Fitting a minibinder to bacterial inorganic triphosphatase

How can a small helical protein grip a surface that is part oily and part charged? This site on bacterial inorganic triphosphatase mixes leucines, isoleucines and prolines with arginines, glutamates and backbone polar groups. Covering nonpolar surface is generally favorable, but polar groups that lose their water need new partners.

The target sequence is: MPLEIERKFLVKNNNYRSLALPLIYRQGYLAILPEREVRVRLAGRKSYLSVKARVDETTRHEFEYAIPPEDAIFMLDNLCTGYCVEKLRYRIPDHGLIWEVDEYSGDNQGLVVAEIELPDPAYPFSKPEWIGEEITGDDRCLNAALALNPYKNWRDGGTFS

The starting binder sequence is: SIDKIFAKRAIRYVEAGGKQGKEEFKERKDELIELLEFFRKNTNNPKDIKEIDEALKEVRAMKF

Folding the sequences together gives this model.
């Protein structure tokens, strides 16, 4: 299995906003179970239905299908469990790597998470000045987790250490 | 709404392009117009239509 290595950070200011045109992401979950999830996502001009199924501790099947936007909208409006997850996603090139900055809205308003995927664990990267505290491993910021327990429910409780 | 937040962010992105020159401003402005026209075509929600039309009017009026 190829290793995917991501590091996740909070931001400390809004300067990322001028660096890319964001995409509107709206997503919801038809099912969230311990071993599988079914997600509908609008991502800019495109819409997807995705199934992830757990095989074991380290292995997942992932199936993603483009679907008509009208179908995605109906599913998002009528068929989802939990909360809708809405965000603007910025893709910001930096020194040959890509930062993905998710600026959440709605029930997750106030949360901004920056991610960078690295080719290996020791790969050097610089942090743009708008990058703040690292939060890698905090599963509360996973989109499926936010759909079950949005940021509004835990933001005032002193959540990041 | 997220559409209104998007429009606000995107307009500032076009403005930031102007600091890099006339070509970058125009490219960003054209990209935003094309995207807003796509969203306009693919929604039937009257509130969304109104917000998109207001954003298009503002973007089309932007000058370098």
């Amino acid at each position: 299995m190829p290793l995917e290595i991501e590091r996740k950070f909070l931001v400390k200011n809004n300067n990322y906003r001028s660096l890319a045109l964001p995409l509107i992401y709206r997503q919801g979950y038809l099912a969230i179970l311990p071993e599988r999830e079914v997600r509908v996502r609008l991502a800019g001009r495109k819409s997807y239905l995705s199934v992830k199924a757990r095989v074991d501790e380290t292995t997942r099947h992932e199936f993603e299908y483009a679907i008509p936007p009208e179908d995605a909208i109906f599913m998002l409006d009528n068929l989802c469990t939990g909360y809708c997850v809405e965000k603007l996603r910025y893709r910001i090139p930096d020194h040959g790597l890509i930062w993905e900055v998710d600026e959440y809205s709605g029930d997750n308003q106030g949360l901004v998470v920056a991610e960078i995927e690295l080719p290996d664990p020791a790969y050097p990267f610089s942090k743009p000045e708008w990058i703040g505290e690292e939060i890698t491993g905090d599963d509360r910021c996973l989109n499926a987790a936010l759909a079950l327990n949005p940021y509004k429910n835990w933001r005032d409780g002193g959540t990041f250490s | 709404s997220i559409d209104k937040i998007f429009a606000k962010r995107a307009i500032r992105y076009v403005e930031a392009g102007g600091k890099q020159g006339k070509e970058e401003f125009k490219e960003r402005k054209d990209e935003l117009i094309e995207l807003l026209e796509f969203f306009r075509k693919n929604t039937n929600n009257p509130k969304d239509i109104k917000e998109i039309d207001e954003a298009l009017k503002e973007v089309r009026a932007m000058k370098f």

All structures and binding effects described here are predicted by computation, and none has been measured.

The binder meets the target with two helices. From the first, Ile2, Phe6, Arg9 and Tyr13 contact a surface that includes the target's Arg17, Leu21, Ile24, Leu88 and Glu103. From the second, Glu31 touches target Leu21, while the binder's Glu34, Leu35 and Phe38 gather around target Arg45. Each trial makes one or more swaps in the working design, meaning the best binder so far, and is judged against it.

Trial 1. What does F39Y+N42V, in the binder's second helix, do?

Result: Predicted affinity increases greatly, and both swaps enter the working design. Neither Phe39 nor Asn42 has a lasting contact with the target. Tyr39 rests against target Ile24 and hydrogen bonds to its backbone, something a phenylalanine side chain lacks the hydroxyl to do. Val42 brings a compact nonpolar group to target Pro69, Glu70 and Ile73. Binder Leu35 also gains target Leu23, while binder Phe6 leaves target Leu21. The pair plausibly anchors the second helix, though the credit cannot be divided.

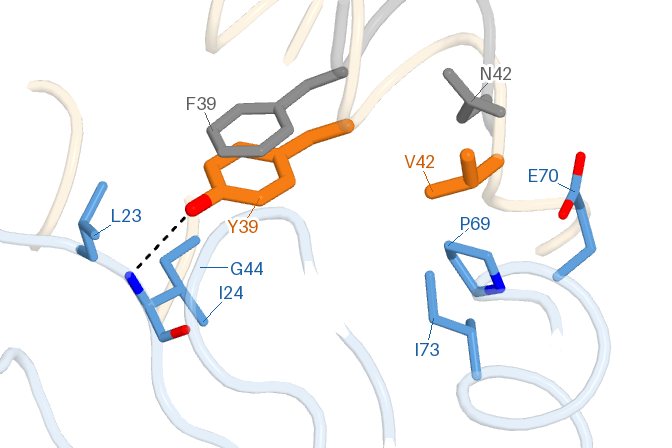
F39Y+N42V near target Ile24, Pro69, Glu70 and Ile73, with old side chains gray, new ones orange and target residues blue. Each close-up shows one of several predicted models, with close polar atoms joined by dashes; some don't hold up in repeat predictions, and the text doesn't count them.

Trial 2. How does Y13W, a larger ring in the first helix, fare?

Result: The swap is predicted to be neutral, so Tyr13 stays. Tyrosine lies against target Ser18, Ala20 and Leu21, and tryptophan keeps the last two. Binder Phe6 regains target Leu21, but the larger ring brings no apparent net advantage.

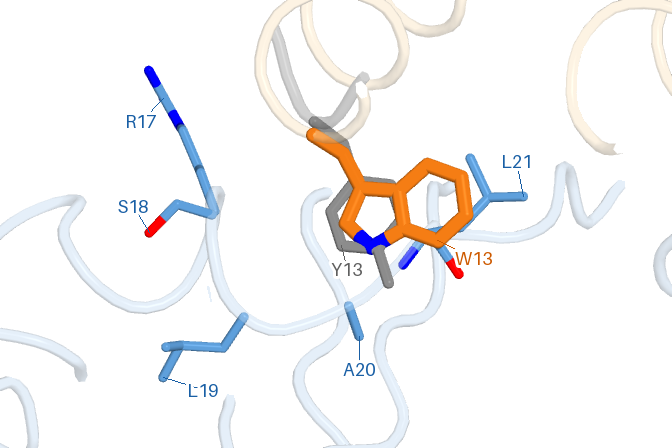
Y13W beside target residues Arg17 through Leu21.

Trial 3. What if the same position becomes acidic, with Y13E?

Result: Predicted affinity decreases sharply, and the swap is dropped. Of tyrosine's partners, Glu13 retains only target Leu21, and the binder sits differently. A carboxylate is costly to remove from water and probably covers this patch less well than a flat ring.

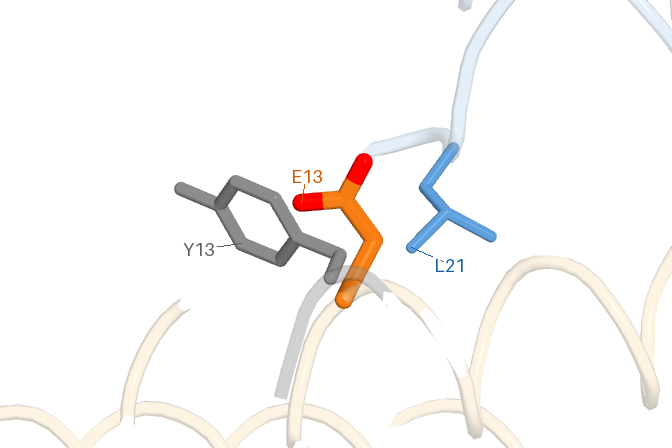
Y13E near target Leu21, with the old binder superimposed on the new pose.

Trial 4. What follows from E34H+V42Y in the second helix?

Result: The pair is predicted to be strongly deleterious and is not kept. Beforehand, Glu34 grazes target Arg45, and Val42 nestles against target Pro69, Glu70 and Ile73. The variant docks in another arrangement, with His34 on target Ile24 and Tyr42 hydrogen bonding to target Glu86 beside Ser105 and Gly106. Tyrosine may be too bulky for valine's place, but either swap could be responsible.

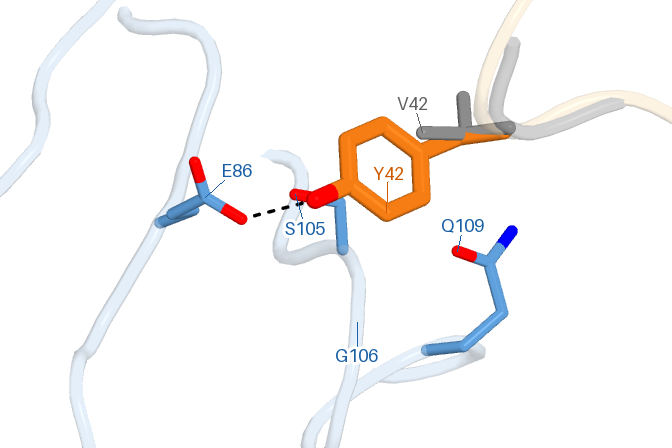
V42Y near target Glu86, Ser105 and Gly106, with the old binder overlaid on the new pose.

Trial 5. How does the binder respond to R28A+E34R, also in the second helix?

Result: There is a large decrease in predicted affinity, and the working design stands. Arg28 and Glu34 only brush target Ser18 and Arg45, respectively, yet the variant cannot be placed reliably. Repulsion between the new Arg34 and target Arg45 is a reasonable guess, although losing binder Arg28 may matter too.

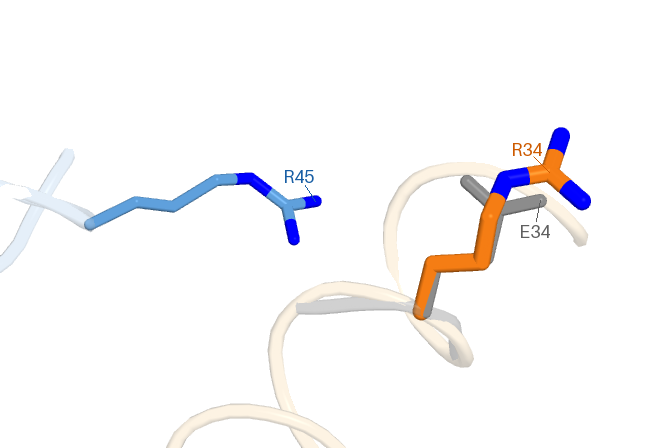
E34R near target Arg45, with the variant superimposed on the earlier design's pose.

Trial 6. What happens when R9G removes a side chain from the first helix?

Result: Predicted affinity decreases greatly, so Arg9 stays. Arginine forms a salt bridge with target Glu103 and lies along target Leu88 and Arg17, despite sharing the latter's charge. Glycine makes only glancing contact with target Arg17 and Tyr90, and binder Arg12 now approaches that same target arginine. The lost bridge and packing probably contribute, as may glycine's tendency to loosen helices.

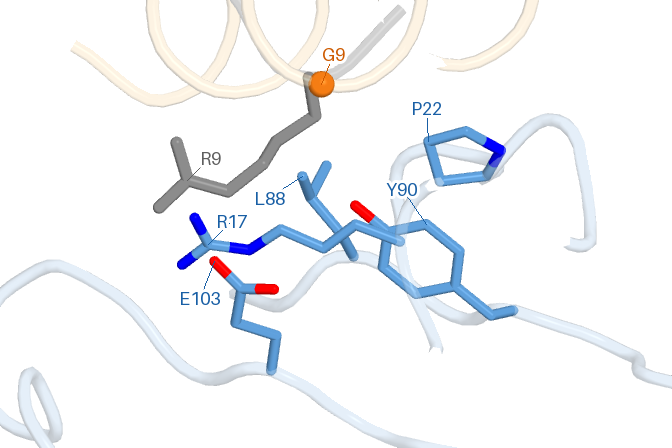
R9G among target Arg17, Leu88, Tyr90 and Glu103.

Trial 7. What is the effect of Y13E+F38N, one swap in each helix?

Result: This combination is predicted to be highly deleterious and is set aside. It removes the ring lying on target Ser18, Ala20 and Leu21 and the ring lying on target Arg45 and Pro69, and no dependable binding arrangement emerges. Because Y13E alone already causes a large predicted loss, the cost of F38N remains unknown.

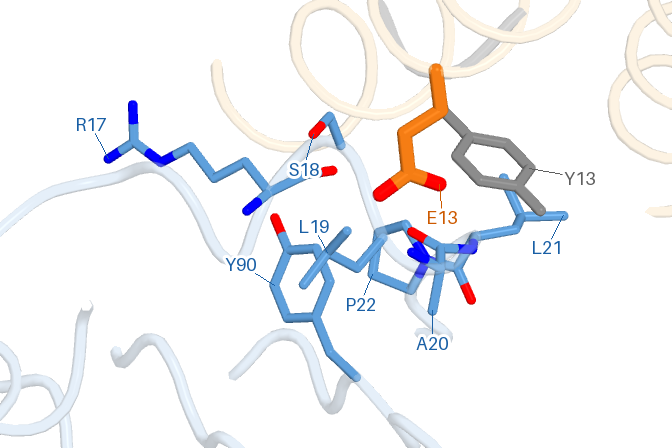
Y13E near target Arg17 through Pro22, with the variant overlaid on the earlier design's pose.

Trial 8. What does an aromatic ring at binder position 9, R9Y, do?

Result: Predicted affinity decreases steeply, and Arg9 again remains. The variant's placement is too uncertain for its contacts to be read. Tyrosine cannot reproduce the salt bridge to target Glu103, and its large, rigid ring may fit poorly beside target Arg17 and Leu88.

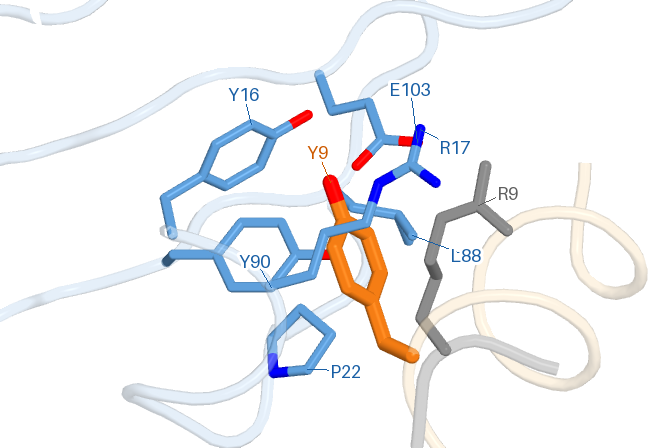
R9Y near target Arg17, Leu88, Tyr90 and Glu103, with the variant placed in the earlier design's pose.

Trial 9. What happens when Y13F removes the tyrosine hydroxyl?

Result: Predicted affinity is essentially unchanged, and the working design keeps Tyr13. Phe13 covers the same target residues, Ser18, Ala20 and Leu21, and adds Leu19. Together with the tryptophan variant, this suggests that the ring matters more than the hydroxyl.

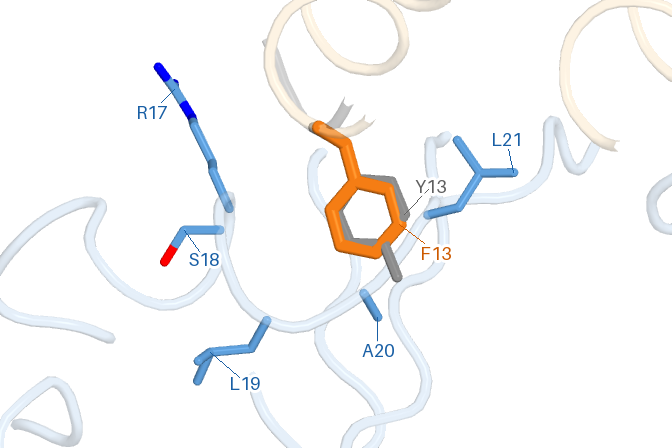
Y13F alongside target Ser18, Leu19, Ala20 and Leu21.

Trial 10. How does D3M, near the start of the first helix, fare?

Result: The swap is predicted to be beneficial and joins the working design. Asp3 hardly reaches target Ile24, whereas Met3 settles against it. A flexible, nonpolar side chain probably suits that isoleucine better than a carboxylate does, extending the cluster that binder Ile2, Phe6 and Tyr39 form around it.

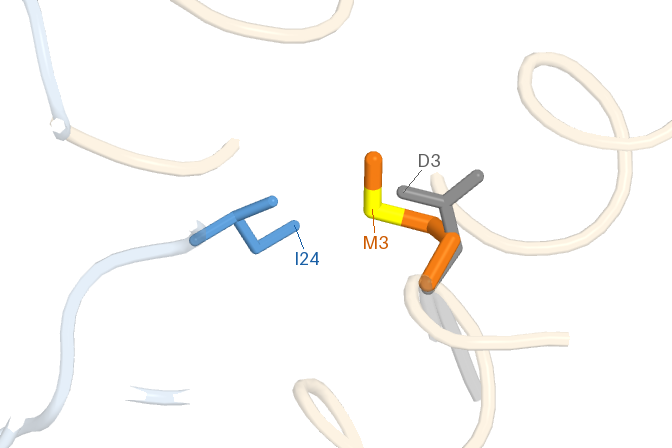
D3M next to target Ile24.

Trial 11. What does I2H do at the neighboring position?

Result: Predicted affinity decreases, so Ile2 is retained. Isoleucine fits against target Ile24, Glu86, Lys87 and Leu88. Histidine loses Ile24 while adding hydrogen bonds to target Ser105 and the backbone of target Tyr25 and Lys87. Such bonds largely replace ones to water, so they may not repay the lost nonpolar contact.

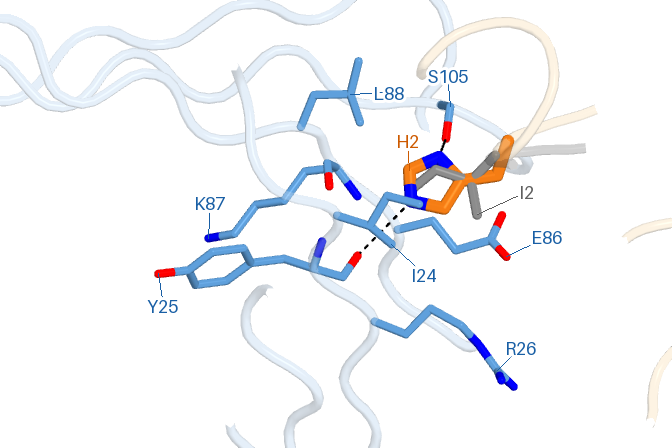
I2H among target Ile24, Tyr25, Glu86, Lys87, Leu88 and Ser105.

Trial 12. What comes of replacing two first-helix arginines with R9H+R12D?

Result: The pair is predicted to be neutral and is not adopted. His9 gives up arginine's salt bridge and its contact with target Leu88, but hydrogen bonds to target Arg17, Tyr90 and Glu103. Binder position 12 has no persistent partner in either form, and binder Arg28 gains a hydrogen bond to the backbone of target Ser18. The compact histidine's polar network may stand in for the bridge, though R12D could also affect the balance.

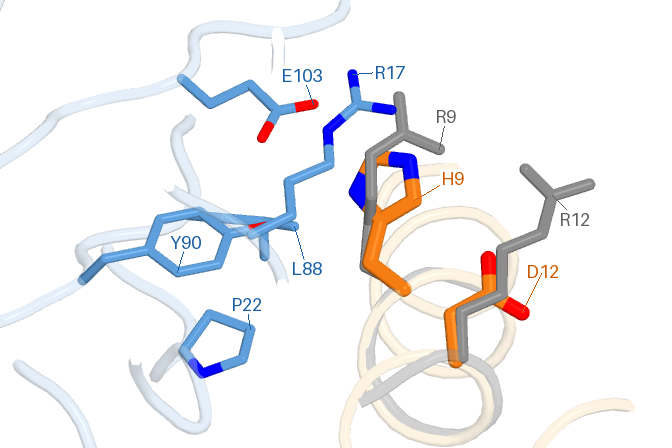
R9H+R12D with target Arg17, Leu88, Tyr90 and Glu103.

Trial 13. How does Y13D compare with the working design?

Result: It is predicted to be strongly deleterious and is discarded. Asp13 keeps target Leu21 but loses Ser18 and Ala20. Elsewhere, binder Arg9 leaves target Leu88, binder Glu31 leaves target Leu21, and the hydrogen bond from binder Tyr39 moves from the backbone of target Ile24 to that of Gly44. Both acids thus appear to be poor substitutes for a ring here.

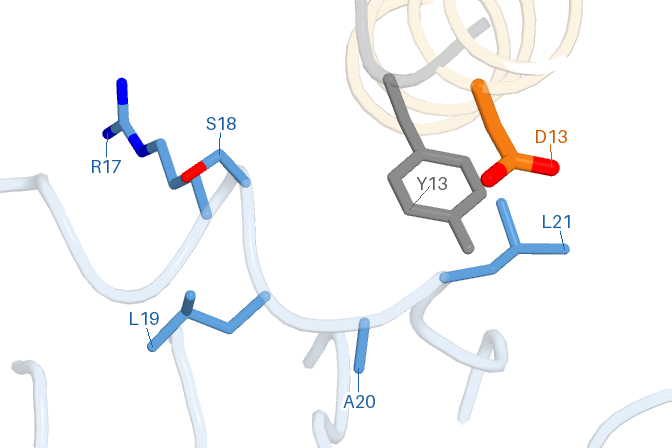
Y13D beside the target stretch from Arg17 to Leu21.

Trial 14. What does A16Q+Y39E, spanning both helices, do?

Result: Predicted affinity holds about level, and neither swap is carried forward. Gln16 rests on target Ser18, which alanine only skims. Glu39 still touches target Ile24 but trades the backbone hydrogen bond for a salt bridge with target Arg26. Among other shifts, binder Glu34 pairs with target Arg45, while binder Val42 loses target Pro69 and Glu70. These gains and losses may roughly cancel.

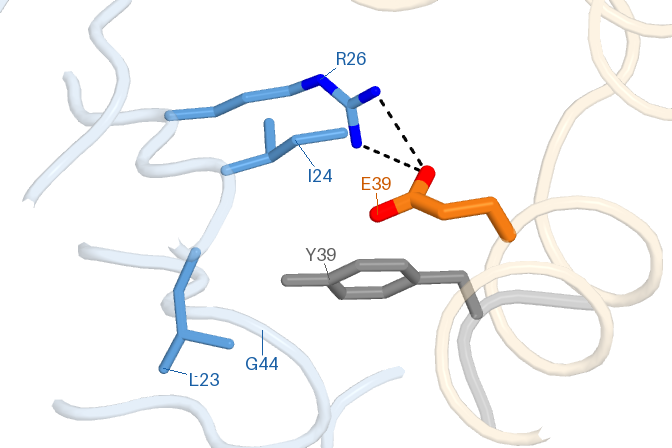
Y39E near target Leu23, Ile24, Arg26 and Gly44.

Trial 15. What if F38Y adds a hydroxyl in the second helix?

Result: The predicted effect is neutral, so Phe38 stays. Phenylalanine contacts target Arg45 and Pro69, whereas tyrosine keeps Arg45 and hydrogen bonds to its backbone. Meanwhile binder Val42 comes away from target Pro69, Glu70 and Ile73, which may offset the new bond.

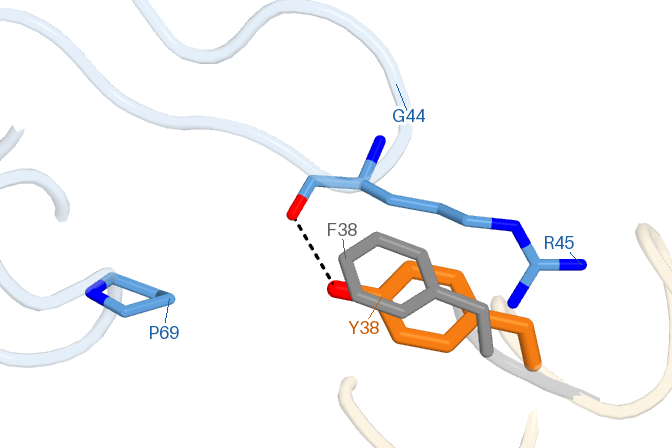
F38Y beside target Gly44, Arg45 and Pro69.

Trial 16. What is the outcome of E31M in the second helix?

Result: Predicted affinity decreases greatly, and Glu31 is kept. The glutamate lies against target Leu21, while the methionine variant yields no trustworthy placement. Methionine would ordinarily suit a leucine neighbor, so the contacts do not explain this loss.

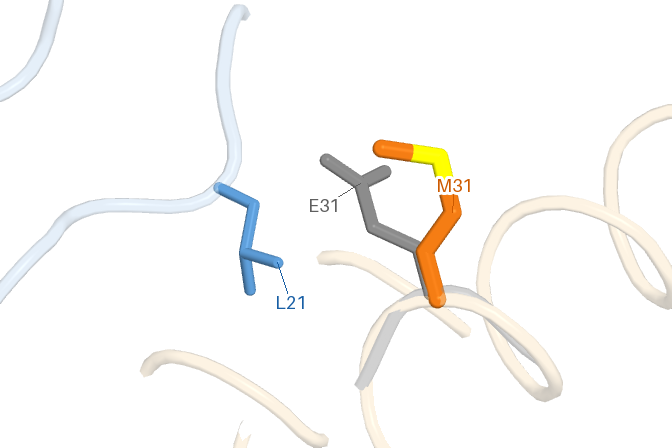
E31M near target Leu21, with the variant superimposed on the earlier design's pose.

Trial 17. How does F6M, exchanging a first-helix ring for a flexible chain, fare?

Result: This swap is predicted to be neutral, leaving Phe6 in place. Methionine keeps target Ile24 and Leu88 but loses Pro22, which binder Ala10 picks up. Nonpolar bulk seems sufficient here, even without a ring.

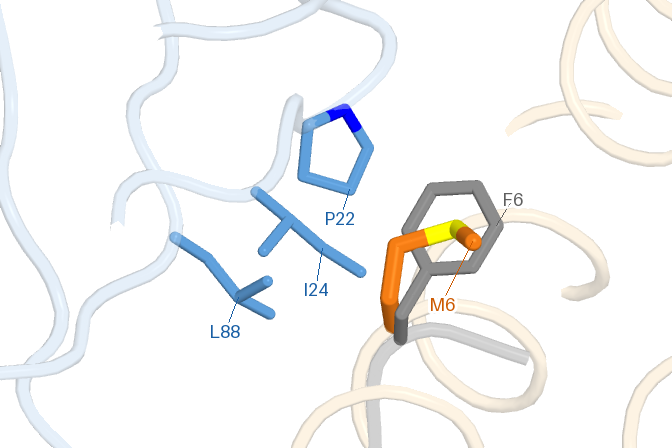
F6M among target Pro22, Ile24 and Leu88.

Trial 18. What happens when I2R+R9D rearranges charge along the first helix?

Result: Predicted affinity decreases by a wide margin, and the pair is rejected. Arg2 forms a salt bridge with target Glu86 but abandons target Ile24, Lys87 and Leu88 and lies against the positive Arg26. Asp9 pairs with target Arg17 and hydrogen bonds to target Tyr90, yet sits near the negative Glu103. Each new attraction therefore comes with a likely repulsion, and neither swap can be blamed alone.

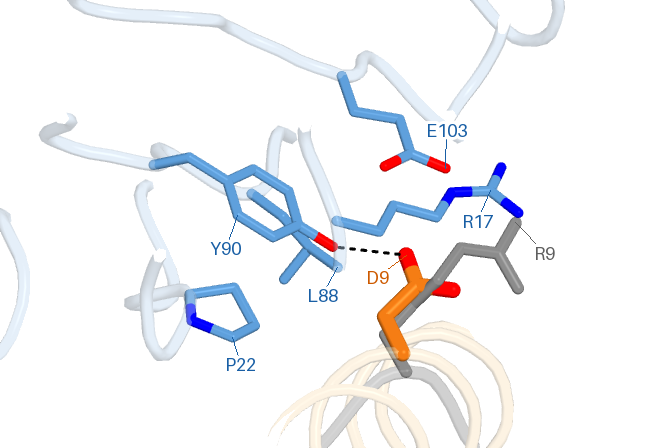
R9D among target Arg17, Leu88, Tyr90 and Glu103.

The best design in the series carries D3M+F39Y+N42V. Its interface is modelled with confidence, and its predicted affinity is far above that of the starting binder.

Its sequence is: SIMKIFAKRAIRYVEAGGKQGKEEFKERKDELIELLEFYRKVTNNPKDIKEIDEALKEVRAMKF

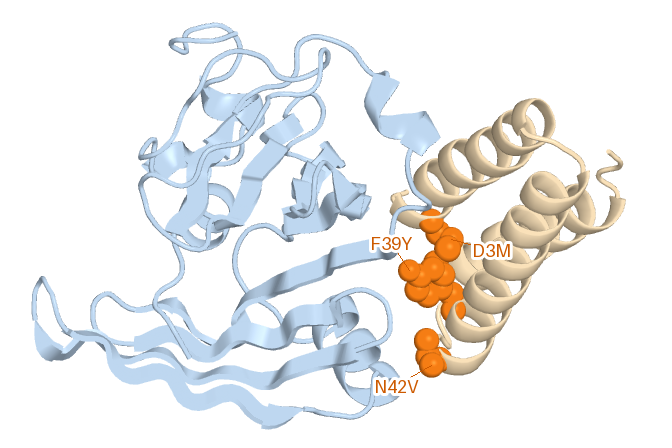
The whole final complex, with the target pale blue, the binder pale orange and the side chains changed by D3M+F39Y+N42V as orange spheres.

What does this target want from a binder? The predictions favor nonpolar cover around target Ile24 and Leu88, supplied by isoleucine at binder position 2, methionine at 3 and phenylalanine or methionine at 6. At binder position 13 they favor an aromatic ring over target Ala20 and Leu21, with tyrosine, phenylalanine and tryptophan about equal. Binder position 9 does best with a partner for target Glu103, either arginine or, when accompanied by R12D, histidine.

On the binder's second helix, the predictions favor keeping Glu31 and accept phenylalanine or tyrosine at 38, against target Arg45. They also favor Tyr39 together with Val42, the former bonding to the backbone of target Ile24 and the latter lying by target Pro69 and Ile73, although glutamate at 39 is tolerated alongside A16Q.

They argue against acids at binder position 13, glycine or tyrosine at 9, histidine at 2 and methionine at 31. Less certainly, because the evidence comes from paired swaps, they discourage a bulky ring at 42, arginine at 2 or 34, and aspartate at 9. Extra hydrogen bonds and salt bridges bring no predicted gain here when they come at the expense of nonpolar packing.